# Designing a minibinder for a Noviherbaspirillum nucleotidyltransferase family protein

The target was a nucleotidyltransferase family protein from Noviherbaspirillum, possibly a single domain of it.

Target sequence: MALPSTTKAEMLIRADMWRMDCLDVVKNAGLPDWMIVAGFVRNLIWDHLHDRDVYTPLNDVDVAYFDPIDLSADTEQRIESHLRSFRPAIRWQVRNQARMHLRNGHPPYQSSADAISYYPELPTCIGVRLAGNNAVEIIAPHGMEHCWAHTIRPNPKTGYPNSVVRERAKNKRWLDIWPALQIEEENAV

Starting minibinder: QDEDEEERRELIQFFIRNFAKMNKEEAKNEEDFEALLKEYLKNGYFDFDFDEVLDEFRYFFSI

Computed backbone of the complex, before any changes:
Amino acid sequence: MALPSTTKAEMLIRADMWRMDCLDVVKNAGLPDWMIVAGFVRNLIWDHLHDRDVYTPLNDVDVAYFDPIDLSADTEQRIESHLRSFRPAIRWQVRNQARMHLRNGHPPYQSSADAISYYPELPTCIGVRLAGNNAVEIIAPHGMEHCWAHTIRPNPKTGYPNSVVRERAKNKRWLDIWPALQIEEENAV
Amino acid sequence: QDEDEEERRELIQFFIRNFAKMNKEEAKNEEDFEALLKEYLKNGYFDFDFDEVLDEFRYFFSI
């Protein structure tokens, strides 16, 4: 029987003790509307699709939260320092999505989920959090199918040209690490 | 009922297979994995029956 895409992603996260530890640490920070986003889930699914024996290390752990009341960058830095005090080997990047729209040139975001819906590639538009009962909750504003596909689709919501996605993939060495993937043409005729 | 149990069993098997693969740096043998799994299940990350997961785990390592 084929498992649903969302259920498989939740189980992959639950099976990864390192990722679950990251989620537990961030949950205990008590951030409003928080999730760990982008490569945290995306890379795990791509490793699984390639049947990896050794998972690809993450360069960063990207934490999104949404607090429209406290927009201070100092608060982000204090949260990063707090997370680092528990896990000093992890490169935490904490960003309050309530202030990121100006930096990104987007309309004001309504939530962390809204903010990640603007990421450059559809498989990058994904996050995960622990609910109050410690259930793993996947947040995928454009659905999960893009994460399981072997084709990396640019996000049509943002209007980024394929050259941006190709440059990101080249710099991150995605097609070297995950050779079964390919980047889709945004304007196929 | 029977379809729900099959899906549940497939989920547990999927979890166990990936748990063993992803955490092999933490455990060197079946005994270490079982101990790790028992401690992990106590943390409440799952809504599965403890004995059911353990039975599937032991089957996985027997094959």

All structures and binding effects described here were computed, and none was measured.

## The first helix and its flanking framework

Round 1 put methionine in place of Lys21, in the binder's first helix. The starting design, which served as the current lead, could not be placed reliably on the target, so the lysine had no known partners. The replacement was predicted to weaken binding. The variant's position was also uncertain, leaving the loss of positive charge as only a possible cause.

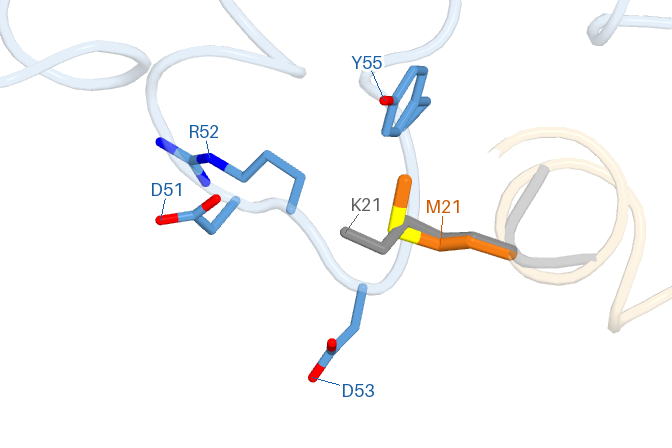
Methionine in place of Lys21 near target Asp51, Arg52, Asp53 and Tyr55, with the old side chain gray, the new one orange and target residues blue. In every panel, a dashed line is a polar contact in that particular model; the text counts only contacts that most of the models share.

Round 2 tried arginine in place of Phe14, another first-helix residue with no assignable contacts. In the model, this mutant looked like a step backward. An aromatic ring had given way to a flexible, charged side chain, but no dependable complex emerged to explain the result.

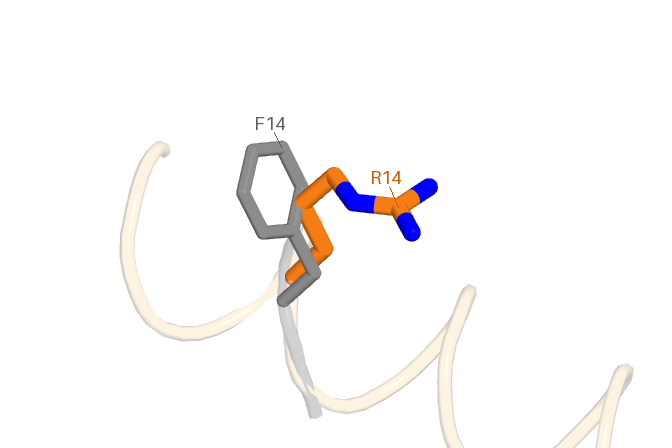
Arginine in place of Phe14, with the old binder laid onto the new pose and no target residue near enough to draw.

Round 3 combined aspartate in place of Glu6, lysine in place of Glu10 and leucine in place of Phe19, all in the first helix, with phenylalanine in place of Tyr40 in the second. None of the old residues had established partners. As a result of these replacements, predicted affinity was lost. The binder remained unplaced, and no single change could be blamed.

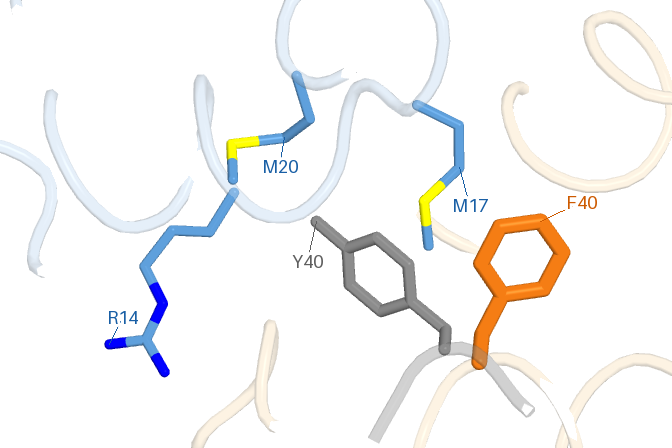
Phenylalanine in place of Tyr40, with target Arg14, Met17 and Met20.

Round 4 returned to the binder's Phe14, its surroundings still unknown, and put leucine in its place. The computed effect on binding was unfavorable, and the complex stayed unresolved. Since neither a charged nor a hydrophobic substitute had matched phenylalanine, the ring itself may have mattered.

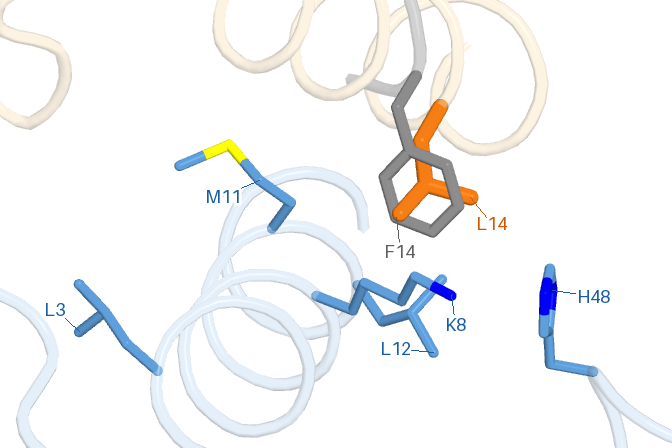
Leucine in place of Phe14, with target Leu3, Lys8, Met11, Leu12 and His48.

Round 5 put threonine in place of the binder's neighboring Phe15, whose contacts were equally uncertain. This variant was expected to bind more weakly than the current lead. It settled in no clear position, although threonine's smaller nonpolar surface and poorer fit to helices offered possible reasons.

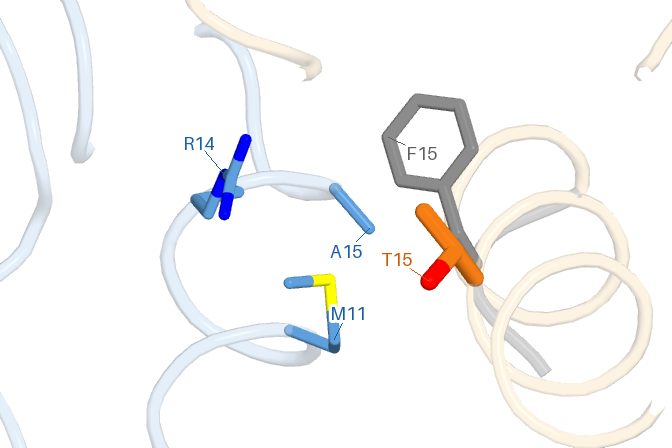
Threonine in place of Phe15, with target Met11, Arg14 and Ala15.

Round 6 put aspartate in place of Gly44, a residue with no known partner in the loop after the binder's second helix. The replacement had essentially no effect on predicted binding. It produced no credible complex, and the glycine stayed.

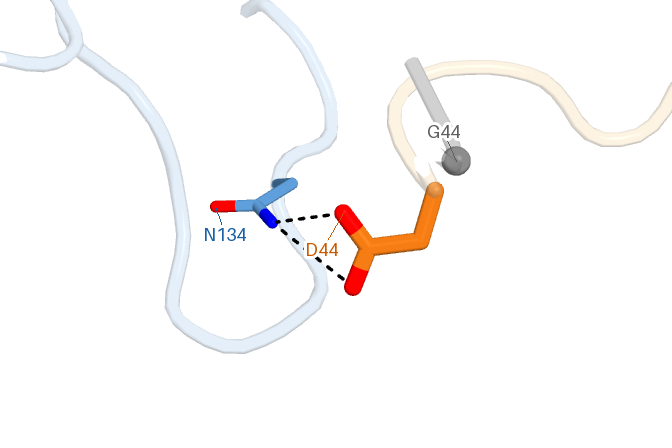
Aspartate in place of Gly44, with target Asn134.

## The middle of the first helix

Round 7 tried tryptophan in place of the binder's Asn18, for which no contacts could be assigned. The mutant looked like a setback in the prediction. Its location on the target was still undefined, so crowding by the large ring could only be conjectured.

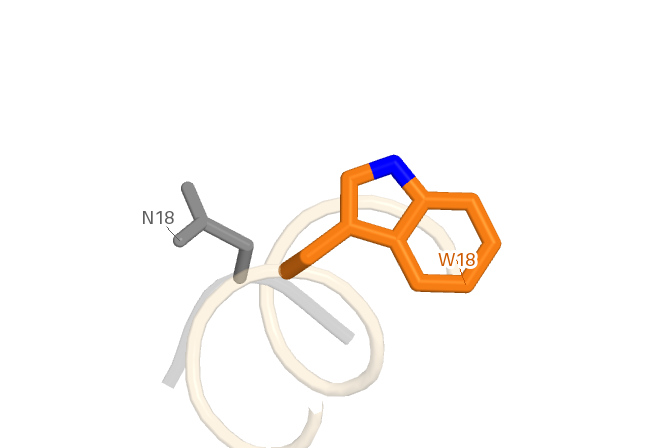
Tryptophan in place of Asn18, with the old binder laid onto the new pose and no target residue near enough to draw.

Round 8 put alanine in place of the same Asn18. With this replacement, a great deal of predicted affinity was gained, and the variant became the current lead. The binder now had a well-defined position, with Ala18 just grazing the target's Leu12 and Ala15. Such light contact was unlikely to supply much energy. More probably, a small, helix-favoring residue let the surfaces meet where asparagine and tryptophan did not.

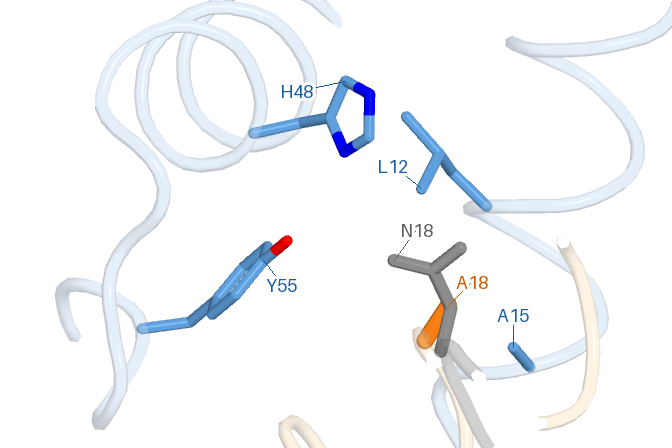
Alanine in place of Asn18, with target Leu12, Ala15, His48 and Tyr55.

Round 9 put alanine in place of the binder's Leu11, which rested against the target's Leu3 and Met11. The computed effect was highly favorable, and the new current lead carried both alanines. Ala11 kept the same partners, but other contacts shifted. The binder's Glu7 reached target Pro4, and its Lys21 packed against target Arg52 and Asp53. Meanwhile, binder Met22 left target Leu12 and Leu44, and binder Asn23 lost a hydrogen bond to the backbone of target Ala15. Removing bulk had apparently allowed the helix to seat differently.

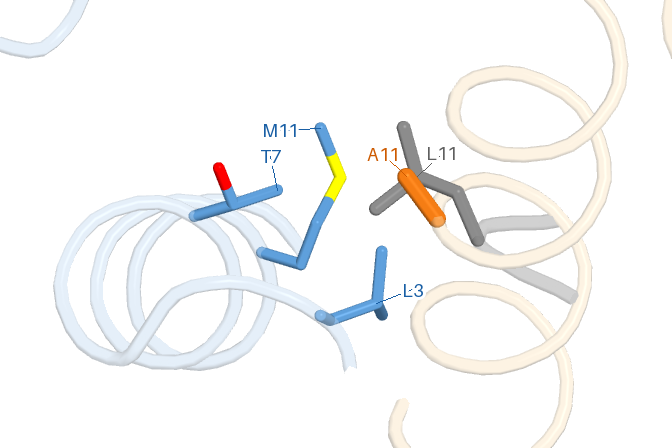
Alanine in place of Leu11, with target Leu3, Thr7 and Met11.

## Across the helices and the adjoining loop

Round 10 combined threonine in place of Ala18, leucine in place of both Tyr40 and Tyr45, and glutamine in place of Phe46. Ala18 had lain lightly on target Leu12 and Ala15. Tyr40 had packed against target Met17 and hydrogen-bonded to the backbone of target Arg14. In the binder's loop, Tyr45 had touched target Met20, Asp24, Leu130 and Asn134, with a hydrogen bond to Asp24, while Phe46 had leaned on target Arg14.

Binding was expected to be far weaker than the current lead's. The variant no longer had a reliable position on the target. Lost aromatic surface, lost hydroxyl groups and a branched side chain at position 18 could all have contributed, but their effects could not be separated.

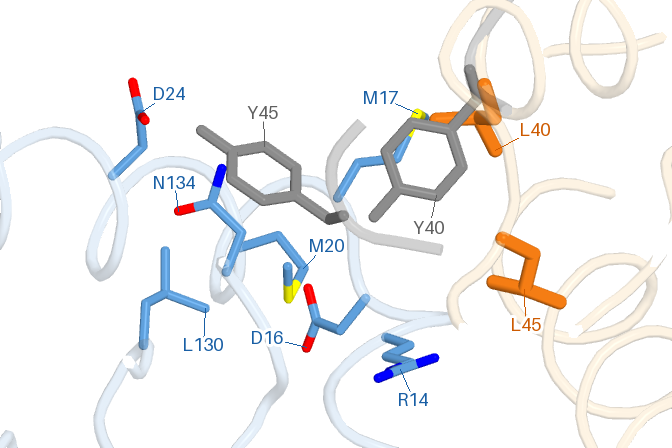
Leucine in place of Tyr45 and Tyr40, with the variant laid onto the earlier design's pose beside target Arg14, Asp16, Met17, Met20, Asp24, Leu130 and Asn134.

Round 11 put aspartate in place of Glu10, methionine in place of Ala11, arginine in place of Lys21 and leucine in place of the loop residue Phe48. On the target, Glu10 had touched Leu3, Ala11 had touched Leu3 and Met11, and Phe48 had brushed Arg14. Lys21 had packed along the target's loop from Asp51 to Asp53, forming salt bridges with both aspartates.

Together, the replacements greatly weakened predicted binding. Asp10 kept target Leu3, the new methionine traded it for target Thr7, and Leu48 skimmed target Met11 and Arg14. Arg21 retained the bridge to target Asp53 but not that to Asp51. Binder Gly44 gained a backbone hydrogen bond to target Asn134, while binder Tyr45 left that residue and target Leu130. Renewed bulk at position 11 and the missing bridge were plausible causes, though neither was isolated.

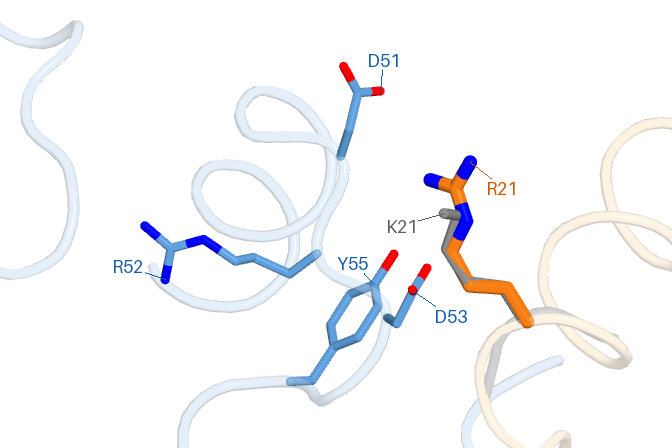
Arginine in place of Lys21, with target Asp51, Arg52, Asp53 and Tyr55.

## Facing the target's amino-terminal region

Round 12 put leucine in place of the binder's Glu7, which lay against target Pro4 from early in the first helix. The modelled mutant looked like a step backward. Leu7 met target Met1 instead, binder Ala11 lost target Leu3, and binder Phe48 picked up target Met11. A chain end is often mobile and may have offered little reward for extra hydrophobic surface.

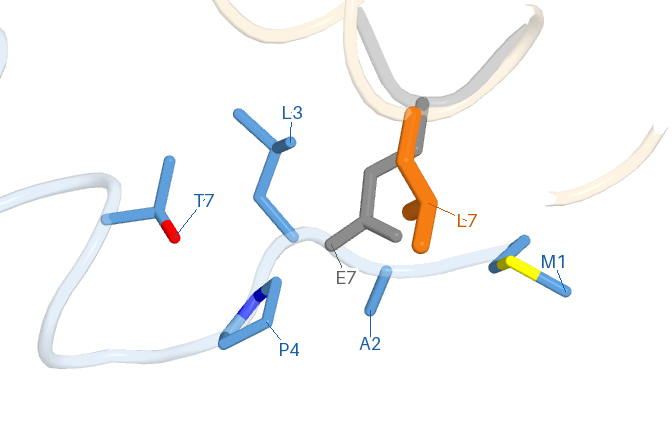
Leucine in place of Glu7, with target Met1, Ala2, Leu3, Pro4 and Thr7.

Round 13 again tried leucine in place of Phe14, now in the current lead, where the ring nestled among target Leu3, Lys8, Met11, Leu12 and His48. As a result, much predicted affinity was lost. Leucine kept target Leu3, Lys8 and Met11 but fell short of Leu12 and His48. Binder Phe48 again met target Met11, and binder Tyr45 left target Leu130. This largely nonpolar site seemed to need a broad ring, in keeping with the earlier leucine and arginine results.

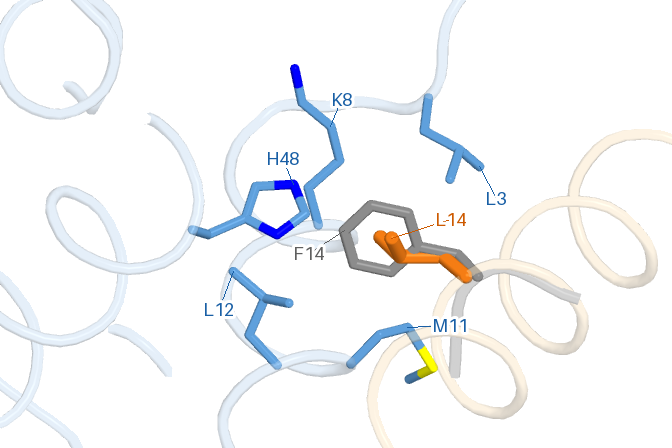
Leucine in place of Phe14 in the current lead, with target Leu3, Lys8, Met11, Leu12 and His48.

Round 14 put arginine in place of the binder's Glu10, which packed against target Leu3. The computed effect was strongly unfavorable. Arg10 kept that contact and added target Met1, while the binder's Ala11 lost target Leu3, its Tyr45 lost target Leu130 and its Phe48 gained target Met11. These shifts did not readily explain so large a loss. Charge reversal may have contributed, although the lysine and aspartate tried here had both come with other changes and could not settle the question.

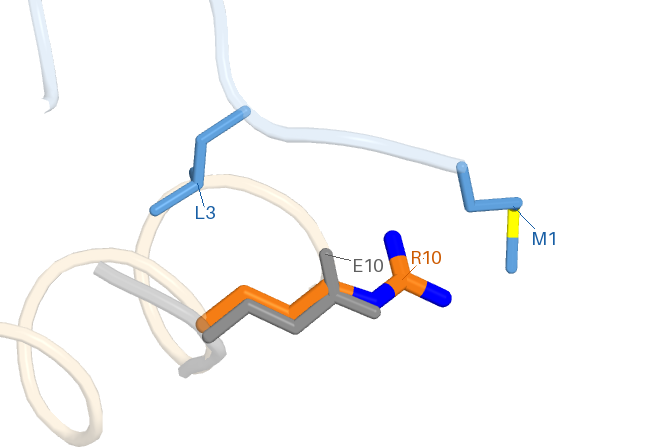
Arginine in place of Glu10, with target Met1 and Leu3.

## The end of the first helix and the target's acidic loop

Round 15 put isoleucine in place of the binder's Lys21, which bridged target Asp51 and Asp53 and lay against target Arg52. The variant was expected to bind less tightly than the current lead. Ile21 made only glancing contact with target Arg52, Asp53 and Tyr55, and the salt bridges vanished. Taken with the methionine and arginine variants, this suggested that the loop suited a positive charge with lysine's particular reach and shape.

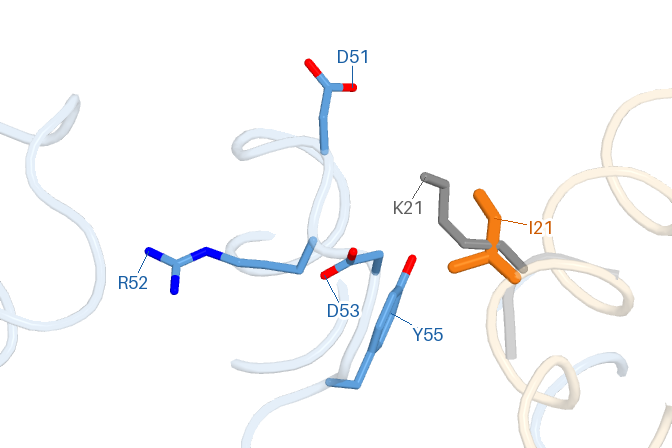
Isoleucine in place of Lys21, with target Asp51, Arg52, Asp53 and Tyr55.

Round 16 put tyrosine in place of Asn23, which sat in the loop after the binder's first helix and brushed target Ala15 and Met17. The replacement left predicted binding about the same. Tyr23 packed against target Met17 and hydrogen-bonded to its backbone, but binder Lys24 lost a salt bridge to target Asp53. Gain and loss may have cancelled, and the current lead kept its asparagine.

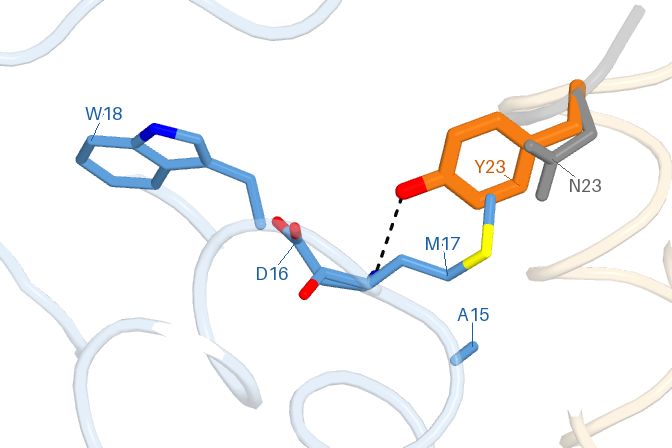
Tyrosine in place of Asn23, with target Ala15, Asp16, Met17 and Trp18.

## The second helix and the loop beyond it

Round 17 put proline in place of Leu36, which packed against target Met17 from the binder's second helix. In the model, the mutant looked like a long step backward. Pro36 held no lasting contact with the target. The binder's Lys21 and Tyr45 lost target Arg52 and Leu130, respectively, while its Tyr40 and Phe48 gained packing on target Arg14 and Met11. Proline lacks the backbone amide hydrogen that helices use, so it probably distorted the helix as well as removing a hydrophobic contact.

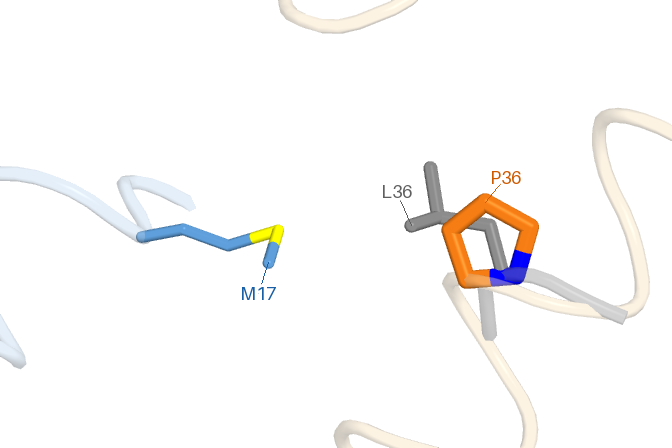
Proline in place of Leu36, with target Met17.

Round 18 combined arginine in place of Glu6, isoleucine in place of Met22, tryptophan in place of Tyr45 and isoleucine in place of Phe46. Glu6 had no persistent partner, and Met22, late in the first helix, touched target Ala15, Asp16 and Tyr55. Tyr45 lay across target Met20, Asp24, Leu130 and Asn134, hydrogen-bonding to Asp24, and Phe46 rested on target Arg14.

As a result of these replacements, predicted affinity was gained, and all were carried forward. Arg6 remained free of steady contacts, Ile22 kept the methionine's partners, and Ile46 only grazed target Arg14. Trp45 gave up tyrosine's hydrogen bond and its contacts with target Leu130 and Asn134. It packed instead on target Met20, Asp21 and Asp24, and its backbone hydrogen-bonded to target Arg14.

Elsewhere, binder Lys21 reached target Tyr55, and binder Asn23 hydrogen-bonded to the backbone of target Ala15 and Met17. Binder Glu7 left target Pro4, and binder Ala11 and Phe15 left target Met11. The broader ring and new hydrogen bonds may have outweighed the losses, but no single replacement could be credited.

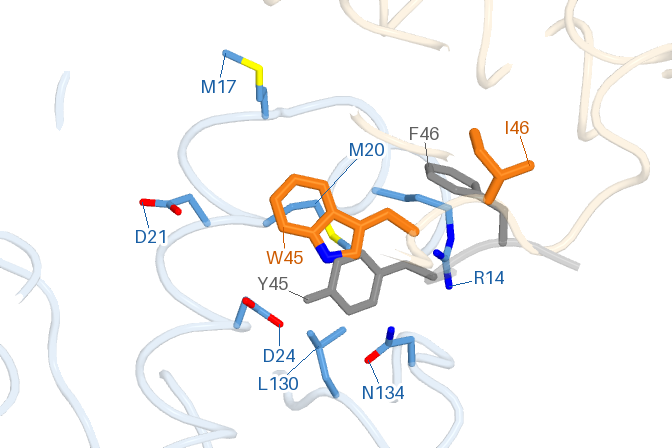
Tryptophan in place of Tyr45 and isoleucine in place of Phe46, with target Arg14, Met17, Met20, Asp21, Asp24, Leu130 and Asn134.

## What the target asked of a binder

The design from round 18 was the best overall, with a confidently modelled interface and far stronger predicted binding than the start. It carried Arg6, Ala11, Ala18, Ile22, Trp45 and Ile46.

Final minibinder: QDEDERERREAIQFFIRAFAKINKEEAKNEEDFEALLKEYLKNGWIDFDFDEVLDEFRYFFSI

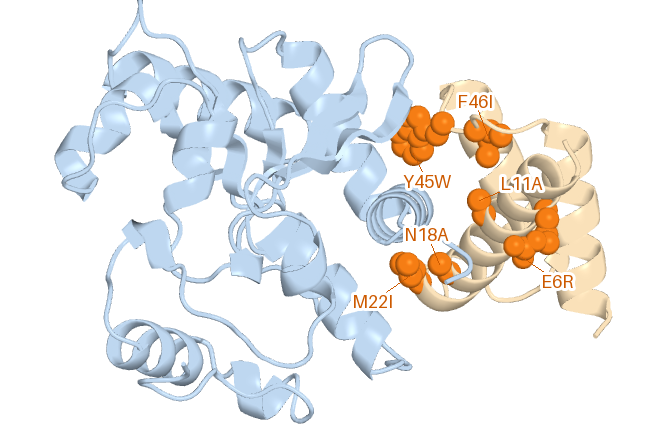
The whole final complex, with the target pale blue, the binder pale orange and side chains that differ from the start as orange spheres.

Along the binder's first helix, the predictions favored an aromatic ring at position 14, set among target Leu3, Lys8, Met11, Leu12 and His48, and small residues at positions 11 and 18. Those alanines brought the largest gains, apparently by making room. The predictions also favored glutamate at position 10 beside target Leu3, and lysine at position 21 to pair with target Asp51 and Asp53. The binder's Phe15, Phe19 and Ile22 supplied nonpolar cover around target Ala15.

Farther along, the favored design surrounded target Met17 with binder Glu26, Leu36 and Tyr40, and used Asn23 and Tyr40 to hydrogen-bond to the target's backbone. In the binder's following loop, Trp45 lay over target Met20, Asp21 and Asp24, Gly44 bonded through its backbone to target Asn134, Asp47 paired with target Arg14, and Phe48 touched target Met11. Support for these loop residues came mainly from the modelled structure and combined replacements.

The predictions argued against bulk at binder positions 11 and 18, loss of the ring at 14 or 15, leucine at 7, arginine at 10, uncharged residues at 21 and proline within the second helix. Above all, they favored side chains that let the binder sit closely while preserving its aromatic packing and salt bridges.